# Shaping a helical binder against a DUF2384 domain

The target is a DUF2384 domain-containing protein from Marinomonas.

Target sequence: MTNETAPYLKAITFCISWLADQASDEKWALSDEEVCQLLGGAPLSSWHEWKKMAKDKKQFELNQDVIDRLILLLKIHESIAMSAPSGAIYDFFKRPINHPTFEGKSAKESLLLDNSMDNLNRIMLFFRSRIF

Starting binder sequence: SVEEMIKEFEKMLEELENAIEEVRKKPIEEVKRDYKIIFQLLDEAIELIKEIDKIEKENPDASEEEKERLNNIKDKLQDIIIKVIQVMKKLDKQ

This is the structural model for those sequences.
């Protein structure tokens, strides 16, 4: 059964706009191709269209996998922002994680090498565990 | 029953709406000290949307009124997610 609430996917617009801004060189420094990787191998043309529609405040459908990834990326940011010094929140995404499991890789490097949902969750949970 | 579940979802939605509005009224410095609540509100809104999606799939014969109430709850939960993102963006700038 198709989801008949598609016209009400308002949150997606804000998540796309947030990610587009978060990818800037001053923040996470992700190319459009790298953003597409994090979104599960989304086509580059789709990412450009989603950004345009979000900028125009249009609502649009995304498959559930992309939605889940947007939410996890937002949660990763939150987890870092709560655990890092305020002046270093973007740097912490790009800085090597101090734990042997990550083999000297940053969150950015780890996620670009392994964009699975399991790895997105692992990164989110690692930073969330450091808040206390 | 579907009606009982909808009433519980509406109660949970009201609690989330009240909580995010309390956060939005606070000076940004107070919210900064309790940033954990923003994380909890995001998690709860998302989990409730997932729970409602599950109930919709399990009850395809729900009345049109029940379907509309469930859709309205999900729509308002999306507003909460948007409000959380907006608060987060304010906190990031500090």
């Amino acid at each position: 059964m198709t989801n008949e609430t598609a016209p009400y996917l308002k949150a997606i617009t804000f998540c796309i706009s947030w990610l587009a801004d978060q990818a800037s060189d001053e923040k996470w420094a992700l190319s459009d191709e790298e953003v597409c990787q994090l979104l599960g191998g989304a086509p580059l043309s789709s990412w450009h269209e989603w950004k345009k529609m979000a900028k125009d405040k249009k609502q649009f459908e995304l498959n559930q996998d992309v939605i889940d990834r947007l939410i996890l990326l937002l949660k990763i940011h939150e987890s870092i922002a709560m655990s890092a010094p305020s002046g270093a929140i973007y740097d912490f995404f790009k800085r090597p994680i101090n734990h042997p499991t990550f083999e000297g890789k940053s969150a950015k490097e780890s996620l670009l090498l392994d964009n699975s949902m399991d790895n997105l969750n692992r990164i989110m949970l690692f930073f969330r565990s450091r808040i206390f | 029953s579907v009606e009982e579940m909808i009433k519980e979802f509406e109660k949970m939605l009201e609690e989330l709406e009240n909580a995010i509005e309390e956060v939005r009224k606070k000076p940004i410095e107070e919210v900064k000290r309790d940033y954990k609540i923003i994380f909890q509100l995001l998690d709860e809104a998302i989990e409730l949307i997932k729970e409602i999606d599950k109930i919709e799939k399990e009850n395809p014969d729900a009345s049109e009124e029940e379907k509309e109430r469930l859709n309205n709850i999900k729509d308002k939960l999306q507003d909460i997610i948007i409000k959380v993102i907006q608060v987060m963006k304010k906190l990031d700038k500090q």

Every structure and every verdict on binding below is computed from predicted complexes, not measured in a laboratory.

## Binder helices 3 and 4 against the target's first helix

The starting design serves as the first running best. The first variant carries two swaps, Y35K on binder helix 3 and Q78V on binder helix 4. Predicted binding is far weaker, so the running best stays. Y35 had rested against the target's A81 and M82, while Q78 touched Y8 and A11 and its side chain hydrogen-bonded to the backbone of K10 and A11. Valine's side chain cannot make such bonds, which may contribute, but the variant has no dependable modelled position, and the two swaps cannot be separated.

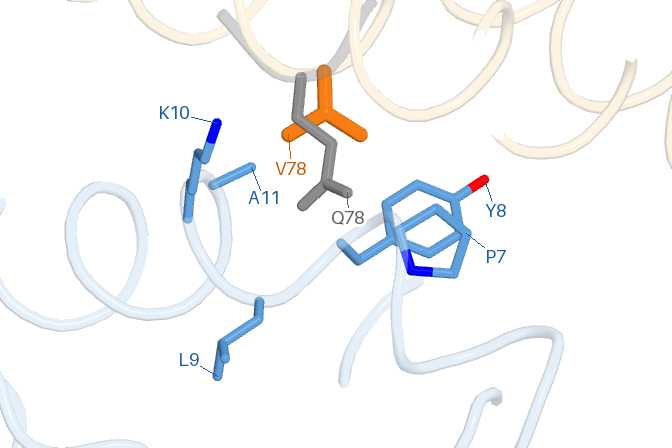
Close-up of Q78V beside target residues P7, Y8, L9, K10 and A11, with the old side chain in gray, the new one in orange and the target in blue. Only one of the repeated predictions is pictured each time, with dashes for its possible hydrogen bonds; some don't hold up in repeat predictions, and the text doesn't count them.

The next variant pairs D79F with I81L, both on helix 4. It too is predicted to bind far more weakly and is dropped. D79 had formed a salt bridge with the target's K10, whereas I81 only grazed A11. Phenylalanine has no charge to offer K10, a likely part of the problem, though the model gives no reliable placement to confirm it.

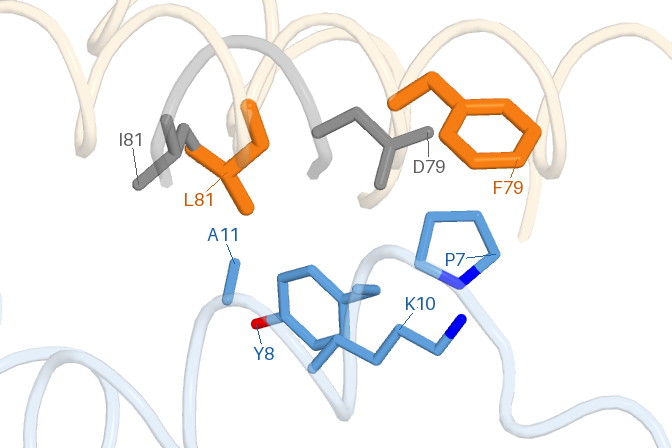
Close-up of I81L and D79F, with target residues P7, Y8, K10 and A11.

Three swaps come together in the following variant: L42H on helix 3, with Q78G and D92S on helix 4. Predicted binding drops by a large margin, and the running best is unchanged. In that design L42 touches the target's L74, Q78 holds the K10 and A11 backbone, and D92 hydrogen-bonds to H77 while also touching I89. All three anchors are altered at once, so the result cannot say which swap matters most, and the prediction does not settle on a binding position.

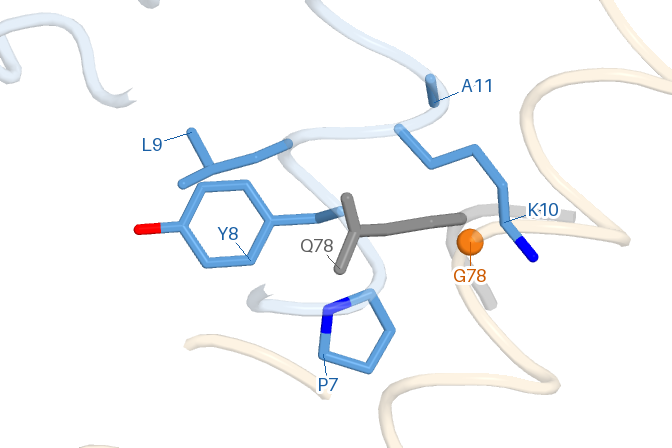
Close-up of Q78G, with target residues P7, Y8, L9, K10 and A11.

I82L is tried alone, near the middle of helix 4. This single swap leaves predicted binding far weaker, and it is not kept. I82 had nestled against K10, A11 and F14; L82 still reaches A11 and F14 but not K10. Elsewhere, Y35 loses A81 and M88 loses H77. Leucine is as greasy as isoleucine but branches differently, so shape may matter here, although the modest contact changes do not fully explain so large a drop.

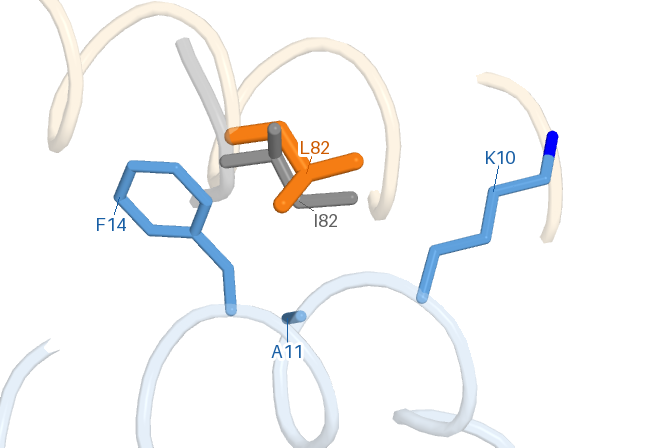
Close-up of I82L, with target residues K10, A11 and F14.

Another variant combines D43Q and I46L on helix 3 with Q78E on helix 4. Its predicted binding is far weaker, leaving the running best in place. D43 had formed salt bridges with the target's K75 and R128, and I46 had sat against I71. Glutamine is neutral and cannot replace those salt bridges, a plausible contributor to the loss. No trustworthy arrangement emerges for the variant, so the shares of I46L and Q78E remain unknown.

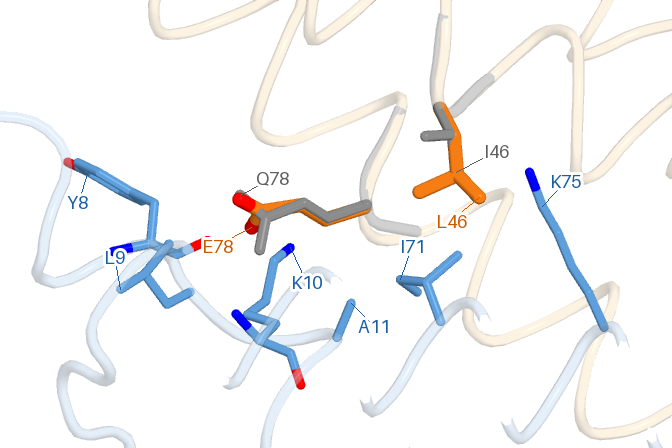
Close-up of Q78E and I46L, laid onto the earlier design's pose, with target residues Y8, L9, K10, A11, I71 and K75.

F39A on helix 3 is then joined by Q78F on helix 4. The outcome is again a much weaker predicted binder, and neither swap is carried forward. F39 had spread over E78, S79, M82 and R128 of the target. Alanine is far too small to cover that area, which probably hurts, but with Q78F present and the modelled placement uncertain, the blame cannot be assigned.

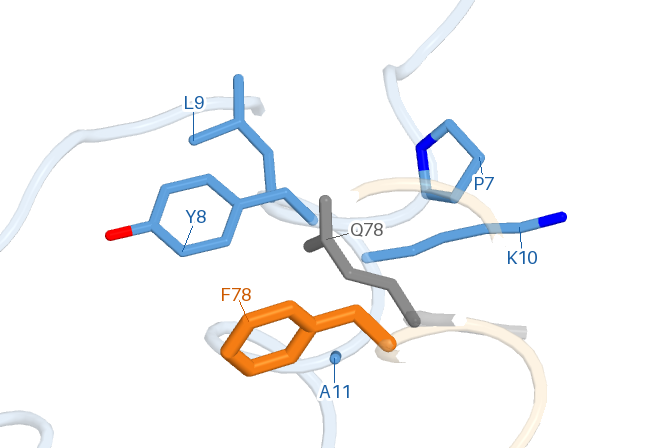
Close-up of Q78F, with target residues P7, Y8, L9, K10 and A11.

## Helix 4 beside H77, E78 and Y90

D92S now appears alone, near the end of helix 4. Predicted binding is far weaker, so aspartate stays. D92 had hydrogen-bonded to H77 and touched H77 and I89; S92 instead bonds to and touches Y90. New contacts appear from Y35 to I131, I38 to E78 and L91 to M82, while Y35 loses A81. Serine is smaller and uncharged, and losing the link to H77 may outweigh those gains.

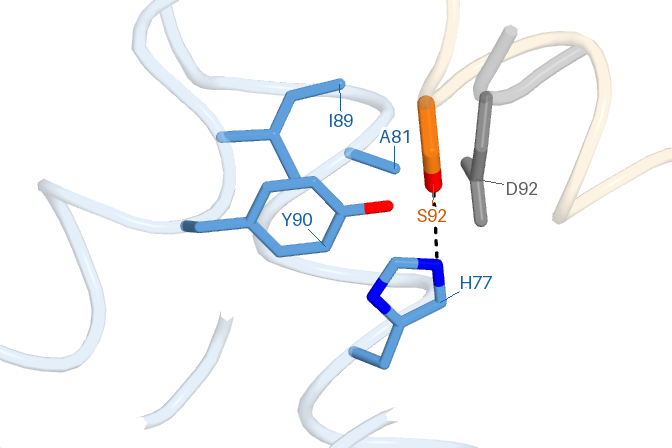
Close-up of D92S, with target residues H77, A81, I89 and Y90.

M88W, one helical turn earlier, is also tested by itself. Predicted binding is weaker, though the fall is less severe than those before it, and methionine is retained. M88 had touched W18, L74, H77 and E78, but W88 keeps only L74 and E78, and the whole modelled pose shifts. K50 gains a salt bridge with D68, yet D92 now lies near E78, which has the same negative charge. Tryptophan's bulk may be what pushes the helix out of place.

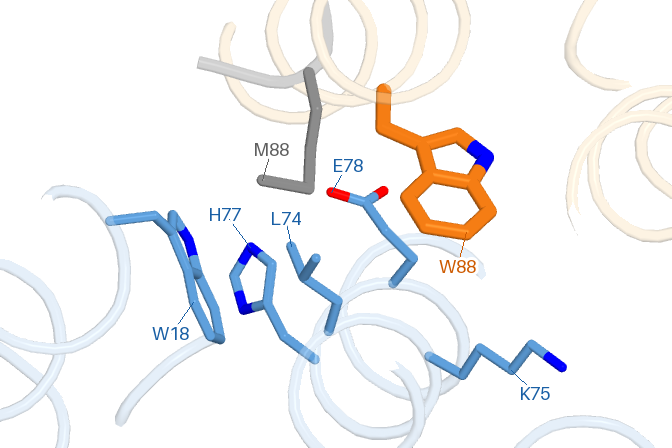
Close-up of M88W, with target residues W18, L74, K75, H77 and E78.

## From the P7–Y8 loop to F14 and W18

The next variant has I46V on helix 3 plus K74M and I85V on helix 4. Predicted binding is stronger, and all three swaps enter the running best. V46 keeps its contact with I71, and its backbone now hydrogen-bonds to Y8. M74 reaches P7, where K74 had no steady partner, and V85 holds F14 and L74 while adding W18. Replacing a charged lysine with greasy methionine suits a proline neighbor, but the gain belongs to the trio, not to any one member.

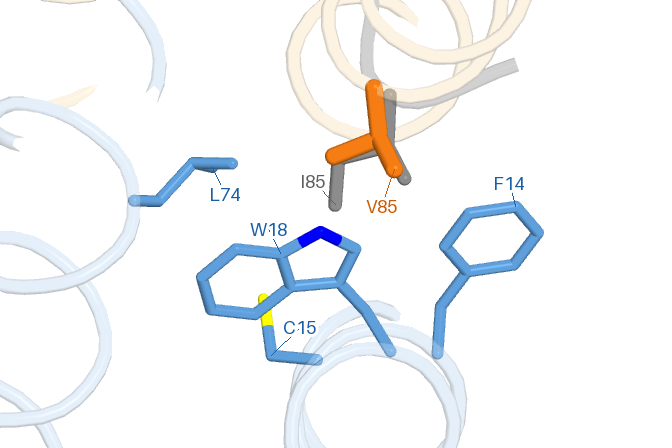
Close-up of I85V, with target residues F14, C15, W18 and L74.

Y35W and I49F on helix 3 are next combined with D92L on helix 4. The result is far weaker predicted binding, and the running best stands. There, Y35 touches M82, I131 and F132, I49 meets P7 and Y8, and D92 hydrogen-bonds to both H77 and Y90. Leucine's side chain cannot form those hydrogen bonds, a likely cost, but the combined variant has no clear modelled position, and the two larger aromatics may also contribute.

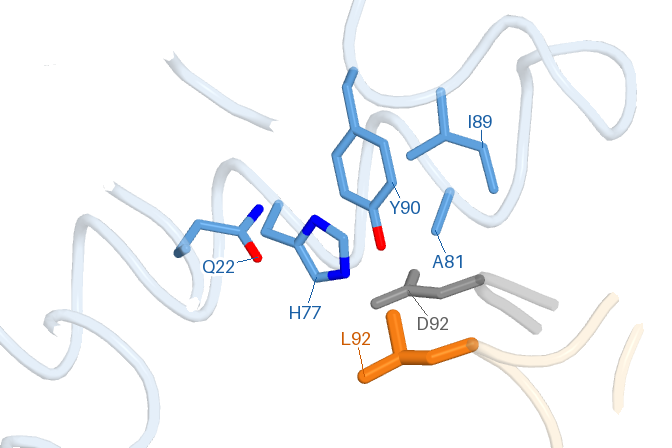
Close-up of D92L, with target residues Q22, H77, A81, I89 and Y90.

D53E, late in helix 3, is paired with I81L on helix 4. Predicted binding is much weaker, and both swaps are discarded. Residue 53 moves its contact from P7 to Y8, and residue 81 moves from Y8 to A11. Q78 gains P7 and D92 touches H77, while I38 loses M82 and D92 no longer rests against Y90. Both swaps are chemically mild, and these small exchanges do not explain the size of the drop.

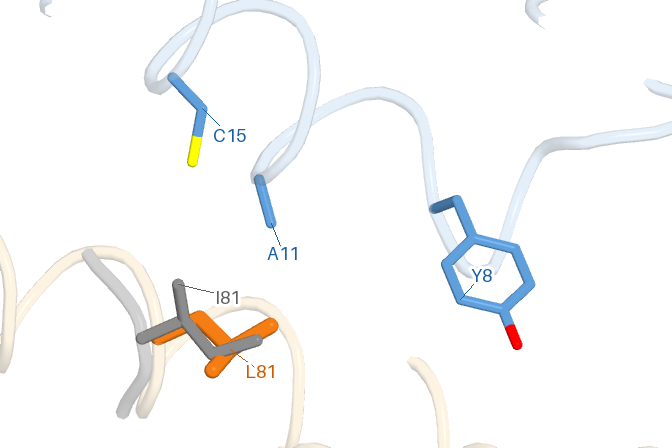
Close-up of I81L, with target residues Y8, A11 and C15.

L42H returns, this time alone. Predicted binding is far weaker, and leucine remains. L42 sits against the target's L74 and K75 in the running best. Histidine is more polar and probably a poor partner for L74. The variant's own placement is too uncertain to show what replaces the contact, but here the loss can be tied to this one swap.

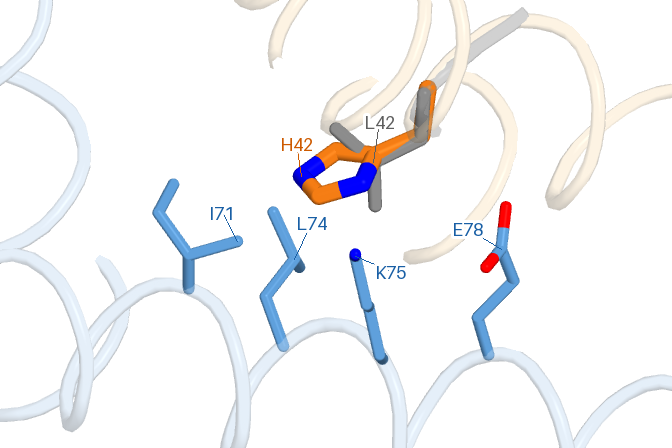
Close-up of L42H, laid onto the earlier design's pose, with target residues I71, L74, K75 and E78.

## Charged contacts at K10 and D68, and the nearby loop

K50N on helix 3 and D79Y on helix 4 form the next variant. Predicted binding again falls far below the running best, which is kept. K50 forms a salt bridge with the target's D68, and D79 forms one with K10. Both replacements are neutral, so losing two charge pairs is a reasonable explanation, though their separate costs are unknown and the modelled pose is unreliable.

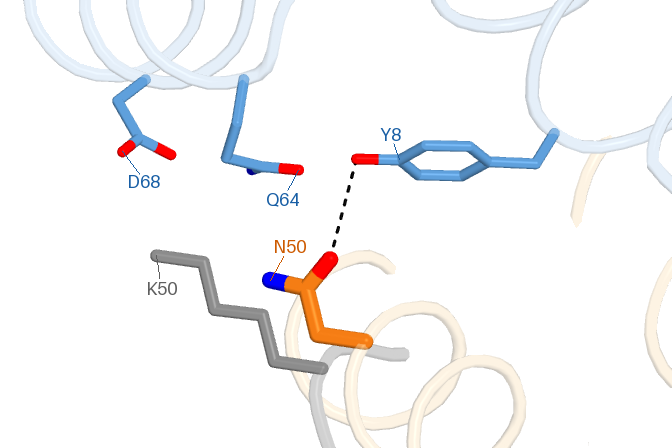
Close-up of K50N, with target residues Y8, Q64 and D68.

D75E and Q78G, both on helix 4, are introduced together. Predicted binding is stronger, and the pair joins the running best. D75 had formed a salt bridge with K10; E75 touches P7 instead. G78 gives up the hydrogen bonds to the backbone of L9, K10 and A11 and merely brushes A11. N71 gains P7 and M74 gains Y8, whereas I49 and D53 lose P7 and I81 loses Y8. The contacts alone do not make the improvement obvious, and the pair shares the credit.

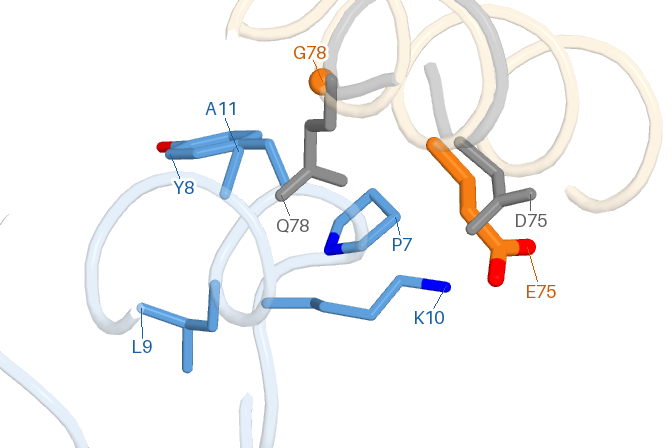
Close-up of Q78G and D75E, with target residues P7, Y8, L9, K10 and A11.

M74R and E75F then change two neighbors on helix 4. Predicted binding is far weaker, and neither is adopted. M74 touches P7 and Y8, and E75 touches P7. Arginine puts a charge where a greasy side chain had served, which may be unfavorable, but no dependable pose is available and the effects are entangled.

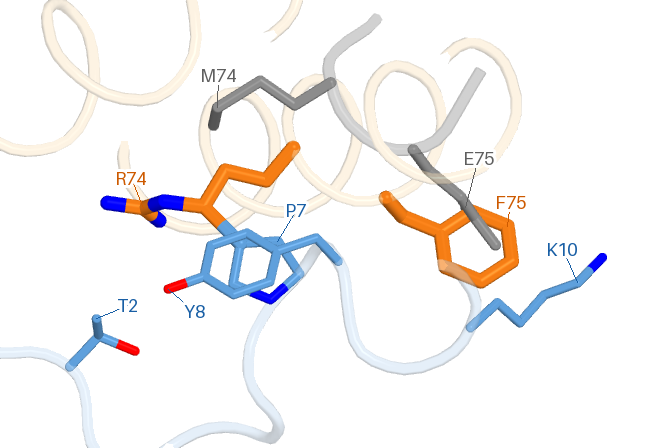
Close-up of E75F and M74R, with target residues T2, P7, Y8 and K10.

## Helix 4 over H77 and E78

M88L revisits position 88 with a single swap. Predicted binding is stronger, and leucine becomes part of the running best. M88 had been touching only E78 in this background; L88 reaches H77 as well. V31 gains M82 and L42 gains E78, while Y35 and F39 each lose I131. A compact, greasy side chain seems to fit here better than a bulky aromatic one.

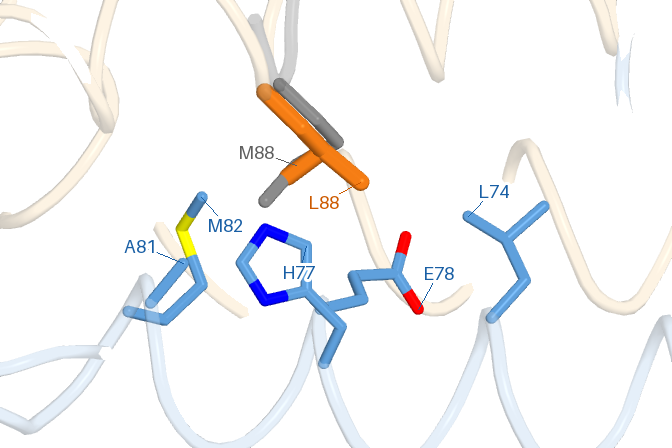
Close-up of M88L, with target residues L74, H77, E78, A81 and M82.

## The assembled design

The last running best is the overall best, with I46V, K74M, D75E, Q78G, I85V and M88L. Its predicted binding is far stronger than the starting design's, and its modelled interface is confident.

Final binder sequence: SVEEMIKEFEKMLEELENAIEEVRKKPIEEVKRDYKIIFQLLDEAVELIKEIDKIEKENPDASEEEKERLNNIMEKLGDIIIKVVQVLKKLDKQ

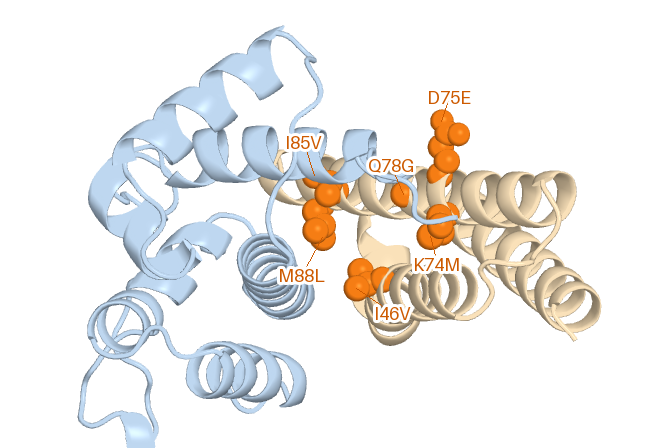
The whole final complex, with the target in pale blue, the binder in pale orange and the side chains that differ from the start as orange spheres.

## What this target wants from a binder

The predictions favor a greasy strip on helices 3 and 4, edged with well-placed charges. L42 and I82 have the clearest support, since L42H and I82L each fail alone: keep leucine against L74 and isoleucine against A11 and F14. Position 88 favors leucine over methionine, and tryptophan is too much. Valines at 46 and 85 and methionine at 74 are favored as a set, facing I71, the F14–W18 pocket and the P7–Y8 loop.

Among polar positions, D92 should stay aspartate to hold H77 and Y90, as serine alone is costly. Keeping D43 for K75 and R128, K50 for D68 and D79 for K10 is also favored, though their neutral replacements were tested only in company. Glycine at 78 works alongside glutamate at 75; its earlier failure came with L42H and D92S, each harmful alone.

F39 and Y35 are best left aromatic and unchanged, with the caution that their replacements never appeared alone. Above all, the predictions advise against polar groups in the greasy strip, lost charge partners and oversized rings at position 88.